How can a binder grip a surface that mixes charged side chains with greasy ones? Covering a leucine is usually favorable, but covering an aspartate or lysine strips away water whose hydrogen bonds need replacing. This site on the IrrE N-terminal-like domain-containing protein poses that problem across its helices and loops. All structures and binding outcomes here come from computational prediction, not experiment.

Target: MLSHNDIRIGFKKLGRKKVLGLAYKEENRIEIDSSLKGKDFINVTIHELLHILHPYLLEEEIDNSANVITHFLDKYGVIKTEENSNKIV

Starting nanobody: QVQLQESGGGLVQAGGSLRLSCAASGRTDSINLMGWFRQAPGKEREFVATIIQFGSTPYYTDSVKGRFTISRDNAKNTVYLQMNSLKPDDTAVYYCAASLSLSGIIDLAGKYDYWGQGTQVTVSS

Predicted complex (target, then binder):
């Protein structure tokens, strides 16, 4: 069972690779396109984390789960922009 | 079940501008990417631009970068393509496309699940 200490995240310009994010399941590592901001950043990050945590889920299940989680985290003010992240306790 | 409806095509002189619109209806909250492809006679459908769900990041093919701007209005479920400095080589049928997925290569037509009927853009010299 993986914990947050087992997973690495990197931020790179992925436009030349023509992808929004990547999950390297054997390395427990994700890469997120560094141009993503706000809810798009959160949605893609959750999406790639789900590929690591639940590697056998269908793509459509991961897409739906990331969209739903992002919606409720945003709706109830739990996820914050970079501007507000240092104020959340 | 997403429906896409394009508008704004037409005839324009080289150097001119057009703005294409694509309105989505149906299950629009499932759309992760919306964008534009184009097809000239005798050529394969080619990627033009796409924009991610909440509008933070546009992506463009190299030949239109700096001339075309894609934007998204989620309140209206509408994507726009502002086409400036048009060239005869931009003449094509422009198709709106939508993908339900964040995965995959964003400039491949096979990634996109829903398509509009197309709108003709003709650039005269």
């Amino acid at each position: 069972m993986l914990s947050h200490n087992d997973i690495r995240i990197g931020f790179k310009k992925l436009g030349r690779k023509k992808v929004l994010g990547l999950a390297y399941k054997e390395e427990n590592r994700i890469e997120i396109d560094s141009s993503l901001k706000g809810k798009d950043f959160i949605n893609v990050t959750i999406h790639e984390l789900l590929h690591i945590l639940h590697p056998y889920l269908l793509e459509e299940e991961i897409d739906n789960s990331a969209n739903v989680i992002t919606h409720f985290l945003d709706k109830y003010g739990v996820i914050k922009t970079e501007e507000n992240s240092n104020k959340i306790v | 079940q997403v429906q896409l409806q394009e508008s704004g095509g037409g005839l324009v002189q080289a150097g001119g501008s057009l703005r294409l619109s694509c309105a989505a209806s149906g299950r629009t909250d499932s759309i992760n990417l919306m964008g534009w492809f184009r097809q000239a006679p005798g050529k394969e459908r080619e990627f033009v631009a796409t924009i991610i769900q909440f509008g933070s990041t546009p992506y463009y093919t190299d030949s239109v970068k700096g001339r075309f701007t894609i934007s998204r209005d989620n309140a209206k479920n509408t994507v726009y393509l502002q086409m400036n400095s048009l060239k005869p080589d931009d003449t094509a049928v422009y198709y709106c496309a939508a993908s339900l997925s964040l995965s995959g290569i964003i400039d491949l037509a096979g990634k996109y699940d829903y398509w509009g009927q197309g709108t003709q853009v003709t650039v005269s010299s």

Numbering runs sequentially along each chain, without an antibody scheme. Every mutation is in the binder, and each step starts from, and is compared with, the best design so far.

Problem 1. What happens with I52Y, Q53N, F54E and S56V, all in CDR2?

Solution. The modelled interface deteriorates. Y52 and N53 make new hydrogen bonds, but V56 gives up serine's bonds to target D40 and the K37 backbone. E54 also brings negative charge near target D40 and E83, where repulsion may add to the cost.

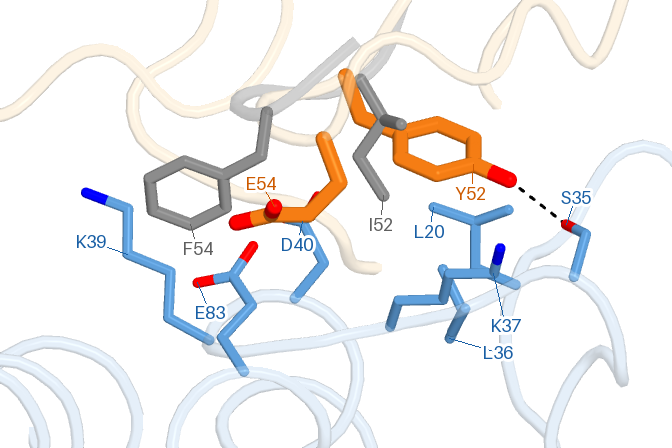
F54E and I52Y near target L20, L36, D40 and E83, with the old binder laid onto the new pose, old side chains gray, new ones orange and target residues blue. Each close-up shows one of several predicted models, with close polar atoms joined by dashes; the description keeps to bonds found in a majority of the models.

Problem 2. How does S56K fare alongside S103Y, G104M and I106Y in CDR3?

Solution. Predicted affinity falls sharply, and the binder cannot be placed reliably. S103 had hydrogen-bonded to target H47 and E59, while I106 lay against target K18 and L20. All four replacements are larger, so crowding is plausible but unconfirmed.

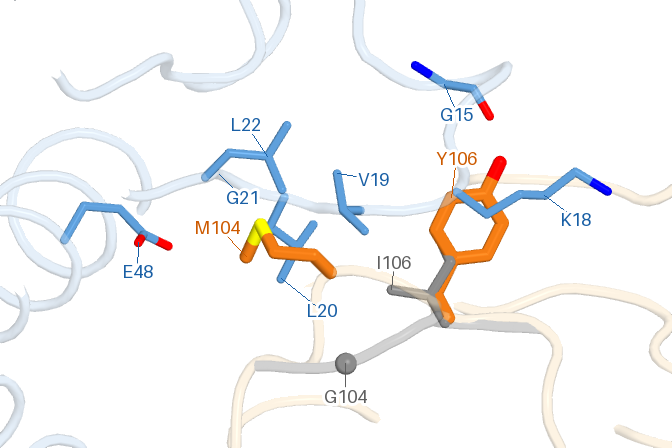
G104M and I106Y laid onto the earlier design's pose, near target K18, V19 and L20.

Problem 3. What follows from F54Y in CDR2 and I105R in CDR3?

Solution. The modelled interface improves, and both mutations are kept. Y54 preserves the ring's packing against target K39 and D40, while R105 only grazes target K18, which isoleucine had pressed against. Binder Y60 and S103 gain hydrogen bonds to target K18 and H51, respectively, perhaps offsetting a lost salt bridge between binder D107 and that lysine.

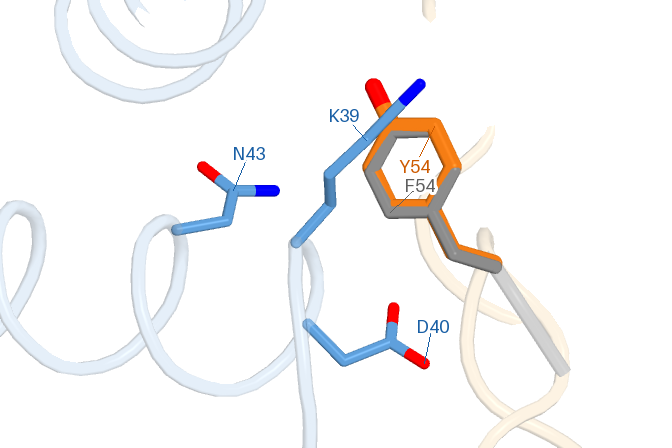
F54Y beside target K39, D40 and N43.

Problem 4. What do G55K and Y59S do in CDR2?

Solution. Computed binding goes down steeply. G55's backbone bond to target D40 disappears, and the short S59 loses tyrosine's contacts with target G15, L20 and D33. The binder shifts, pulling its I52 off target L20 and L36.

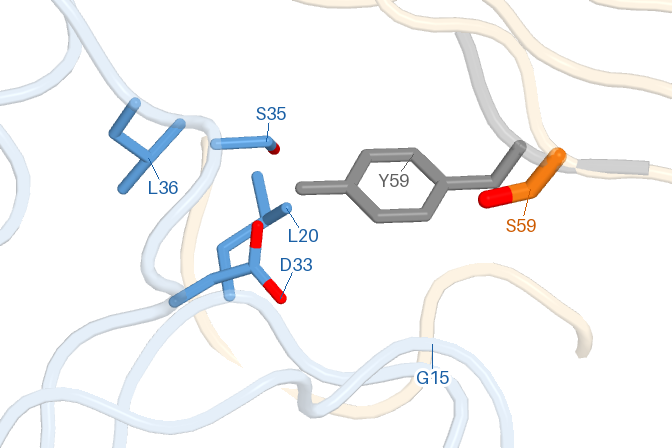
Y59S near target G15, L20 and D33.

Problem 5. How does CDR3 respond to L102Q and I106Q?

Solution. The result is a large predicted loss. L102 had nestled against target L20, N43, V44 and H47, and glutamine retains only H47. Q106 keeps its backbone bond to target K18 but stops packing against it. Polar amides probably cover this partly greasy surface poorly.

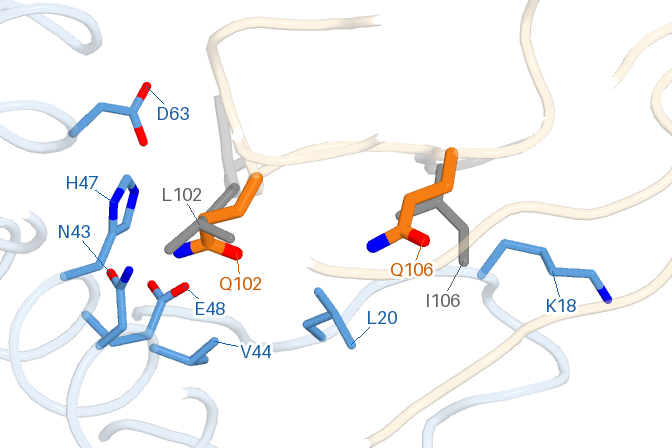
L102Q and I106Q among target K18, L20, V44 and H47.

Problem 6. What comes of S30H, I52L, Y59V and L102Y, spread over all three CDRs?

Solution. The set is predicted to be very harmful. L52 loses target L36, and V59 loses target L20 and D33. Y102 trades target H47 and D63 for a hydrogen bond to D40, while position 30 stays peripheral. Hydrophobic character alone seems insufficient without the matching shape.

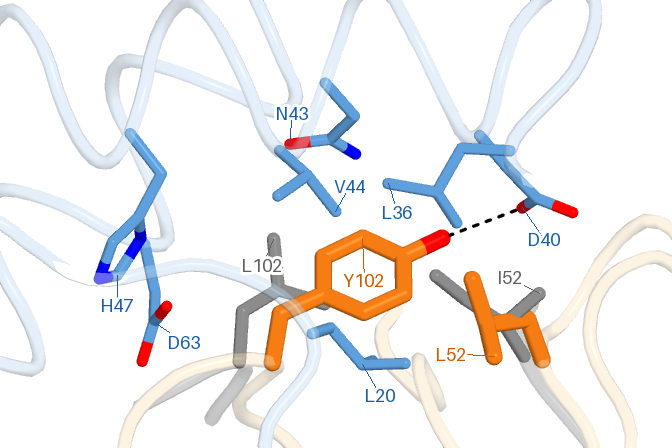
L102Y and I52L near target L20, L36, D40 and V44.

Problem 7. What if two serines become basic, through S56R and S103K?

Solution. Predicted affinity falls. R56 keeps only a backbone bond to target D40, and K103 rests against target H51 and E59 without serine's hydrogen bonds. Neither forms a salt bridge, so the nearby acids apparently offer little compensation.

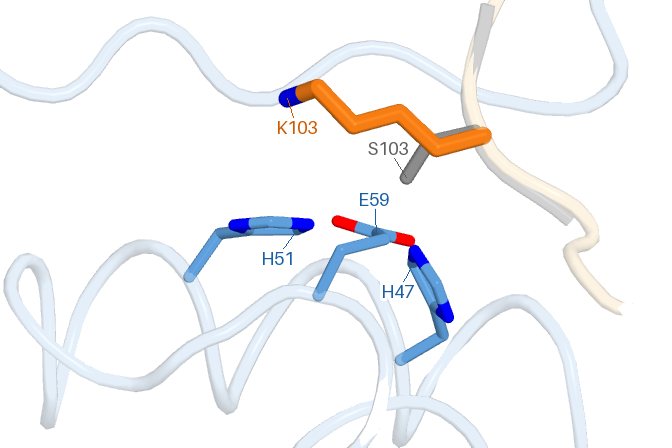
S103K beside target H47, H51 and E59.

Problem 8. What is the effect of D29F in CDR1 with I52N in CDR2?

Solution. Computed binding drops a long way, leaving no dependable pose. D29 had no lasting target contact, whereas I52 touched target L20, L36 and D40. Losing that packing could matter, though the exposed phenylalanine might also disturb CDR1.

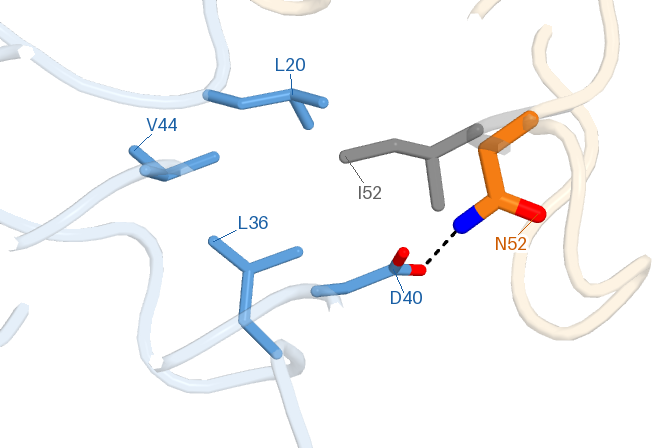
I52N near target L20, L36 and D40.

Problem 9. What do two glutamines, N32Q in CDR1 and T57Q in CDR2, bring?

Solution. The modelled interface deteriorates markedly. N32's hydrogen bond to target N43 is lost, as is T57's to the backbone of target S35, which Q57 merely leans on. The longer side chains remain polar but seem to miss the geometry.

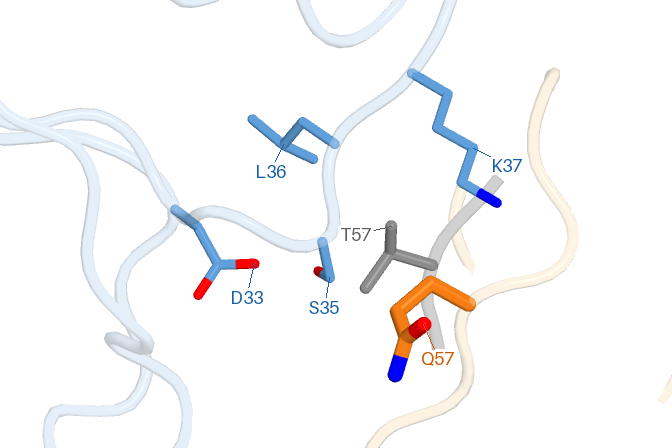
T57Q beside target S35, L36 and K37.

Problem 10. How do N32K, I52T, Y59N and S103G work together?

Solution. They yield a predicted gain, and all four carry forward. T52 gives up leucine contacts but hydrogen-bonds to target D40. N59 bonds to target K18 and the G15 backbone, and K32 moves from target N43 to lie against N67. G103 surrenders serine's hydrogen bonds. The new polar pairings may outweigh these losses, but no single mutation can be credited.

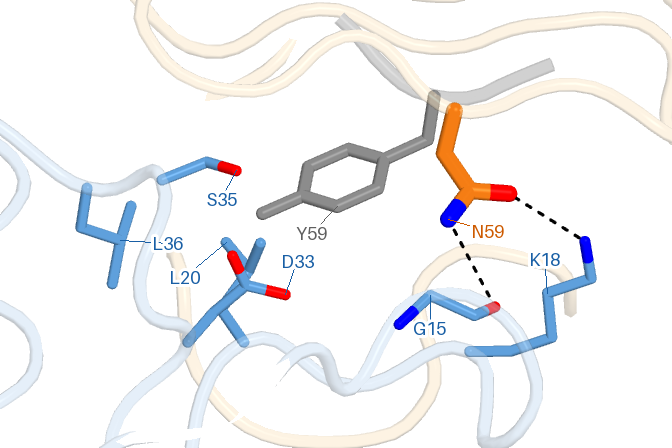
Y59N near target G15, K18, L20 and D33.

Problem 11. What happens when CDR2 receives T52N and G55D?

Solution. Predicted affinity plunges, and no trustworthy pose emerges. The T52 hydroxyl that bonded to target D40 is gone, and an acid replaces a glycine lying close to that same aspartate. Repulsion is a reasonable guess.

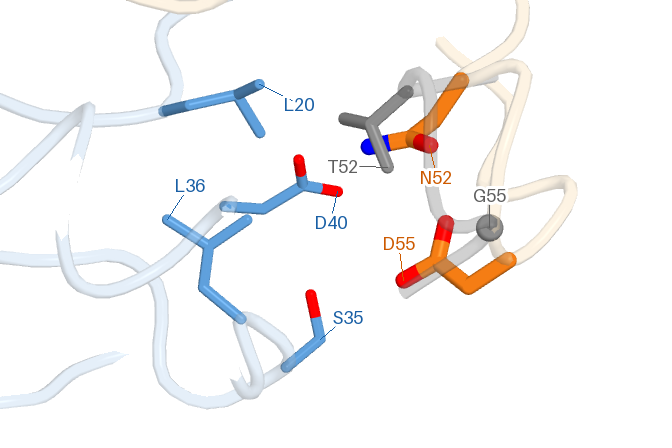
T52N and G55D near target L36 and D40.

Problem 12. How does the design take T52M, Y54F, N59Y and I106V?

Solution. Computed binding goes far down. M52 and Y59 recover packing on target L20, and V106 keeps isoleucine's contacts. However, the side-chain hydrogen bonds from binder 52, 54 and 59 to target D40, K39 and K18, respectively, vanish, as does binder S101's to target D63. The added packing apparently cannot repay this.

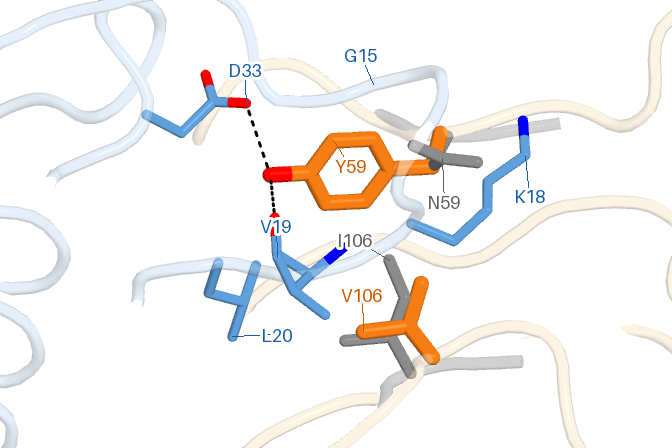
N59Y and I106V near target G15, K18, L20 and D33.

Problem 13. What results from K32Q in CDR1 and Q53R in CDR2?

Solution. The pair is predicted to be harmful. Q32 adds a hydrogen bond to target N43, and R53, like the glutamine before it, only brushes target D40. Binder Y54 and N59 lose their hydrogen bonds, suggesting an indirect cost.

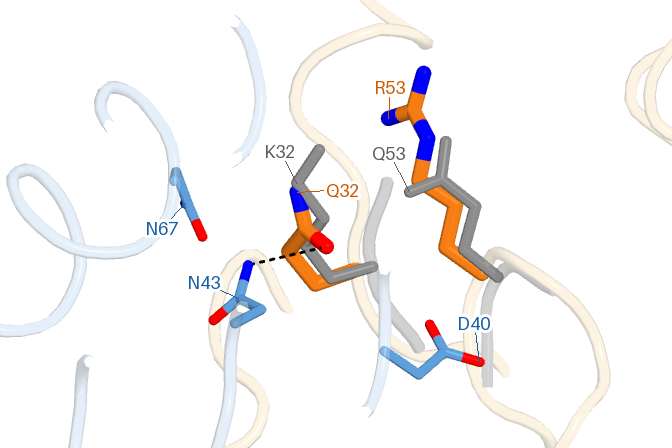
K32Q and Q53R near target D40, N43 and N67.

Problem 14. What do G55T and T57M do in CDR2?

Solution. Predicted affinity rises, and both are retained. T55 hydrogen-bonds to target D40, while binder S56 loses its own bond there. M57 extends threonine's contact with target L36 to L20 and S35, and binder Y54 spreads onto target N43 and T70. A hydroxyl for the acid and a flexible nonpolar chain for the leucines plausibly suit this mixed patch.

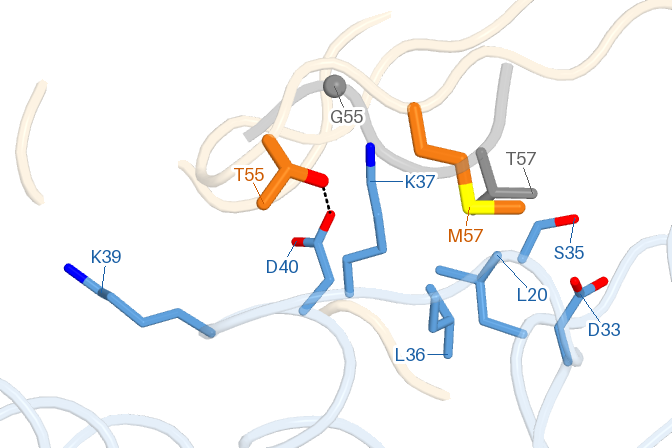
T57M and G55T beside target L20, S35, L36 and D40.

Problem 15. What follows from Y54E in CDR2 with L102F, G103S and D107Q in CDR3?

Solution. The modelled interface deteriorates badly. E54 gains a salt bridge to target K39 but forfeits the ring's packing on target D40, N43 and T70, a possible cause. F102 and Q107 keep their predecessors' partners, and S103 regains a hydrogen bond to target E59.

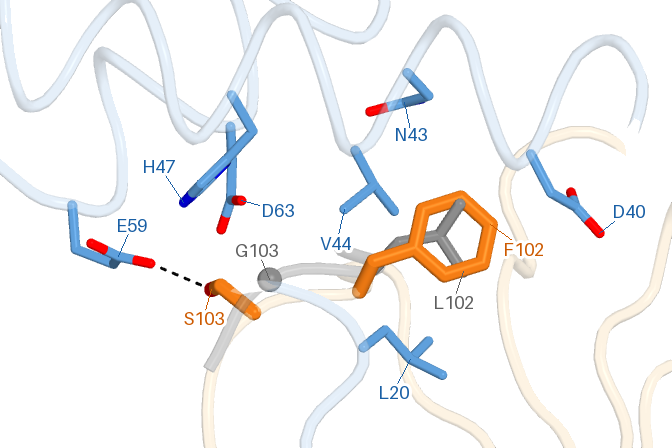
L102F and G103S near target L20, V44, H47 and E59.

Problem 16. How do T55S, L100Y, L102E and G104M fare across CDR2 and CDR3?

Solution. A heavy predicted loss follows, and the binder shifts. S55 drops the hydrogen bond to target D40, and Y100 the backbone bond to target N67. E102 leaves target L20 and sits near the like-charged D63, which is probably unfavorable. Position 104 remains marginal.

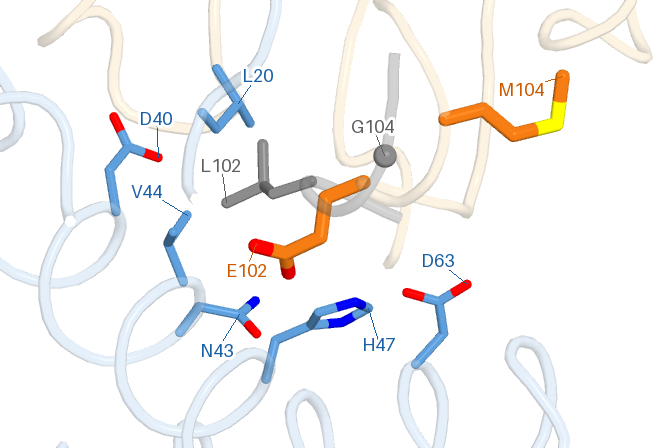
L102E and G104M near target L20, V44, H47 and D63.

Problem 17. What is the effect of L100E and R105Y in CDR3?

Solution. They are predicted to be harmless but bring no clear gain, so neither is kept. E100 preserves the bond to target N67, probably because it uses the backbone. Y105 lies against target V19, as arginine did.

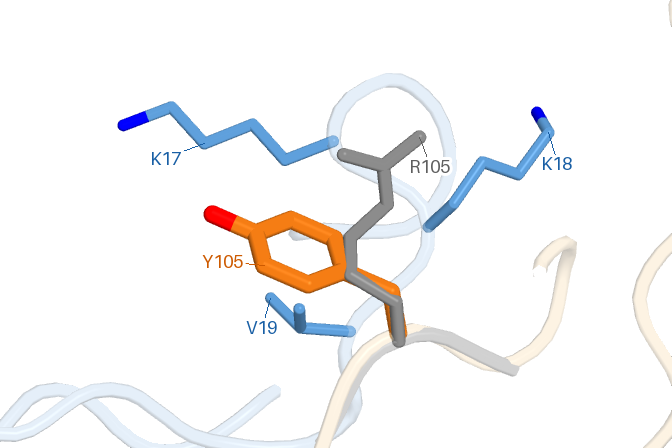
R105Y beside target K17, K18 and V19.

Problem 18. What comes of T52G in CDR2 with L100H in CDR3?

Solution. Computed binding goes down sharply. H100 keeps the backbone bond to target N67, but glycine loses threonine's packing and hydrogen bond with target D40. Binder Y54 also leaves target N43 and T70. Position 52 is the likelier cause, though it is not tested alone.

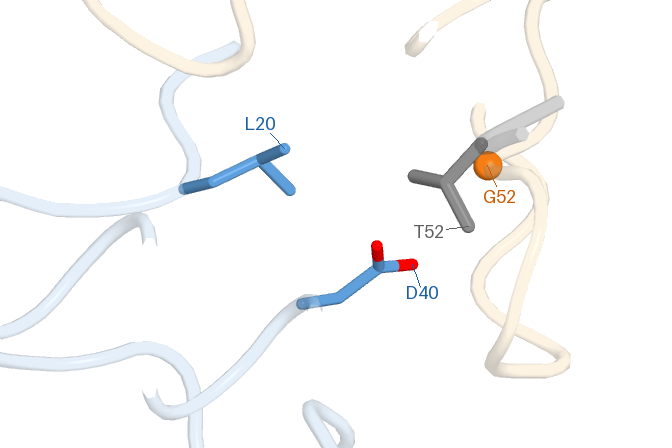
T52G near target L20 and D40.

The best design overall comes from step 14 and carries N32K, I52T, F54Y, G55T, T57M, Y59N, S103G and I105R. Its modelled interface is confident and much improved over the start.

Final nanobody: QVQLQESGGGLVQAGGSLRLSCAASGRTDSIKLMGWFRQAPGKEREFVATITQYTSMPNYTDSVKGRFTISRDNAKNTVYLQMNSLKPDDTAVYYCAASLSLGGRIDLAGKYDYWGQGTQVTVSS

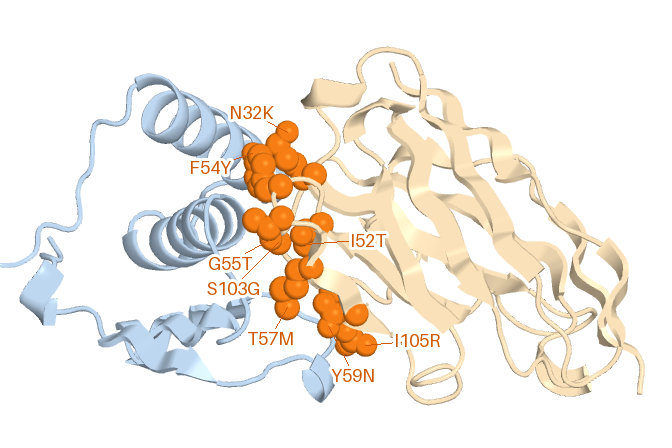
The final complex, with the target pale blue, the binder pale orange and side chains that differ from the start as orange spheres.

Because the mutations come in groups, each positional preference is an inference. The predictions favor small hydroxyl side chains around target D40, supplied by binder T52 and T55, and an aromatic ring at binder 54 across target K39, D40, N43 and T70. Nearby, they favor nonpolar cover, with binder M57 on target L20 and L36, and binder L102 on target L20 and V44.

Around this core, binder S101 hydrogen-bonds to target D63, and binder K32 rests on target N67. Backbone bonds join binder Y60 and I106 to target K18, and binder L100 to target N67. Binder positions 100 and 105 appear to tolerate different side chains.

The predictions argue against acids at binder 54, 55 or 102, near the target's own acids, and against bulky replacements at binder 56 or 103. They also discourage replacing L102, since every variant that does so brings a large predicted loss.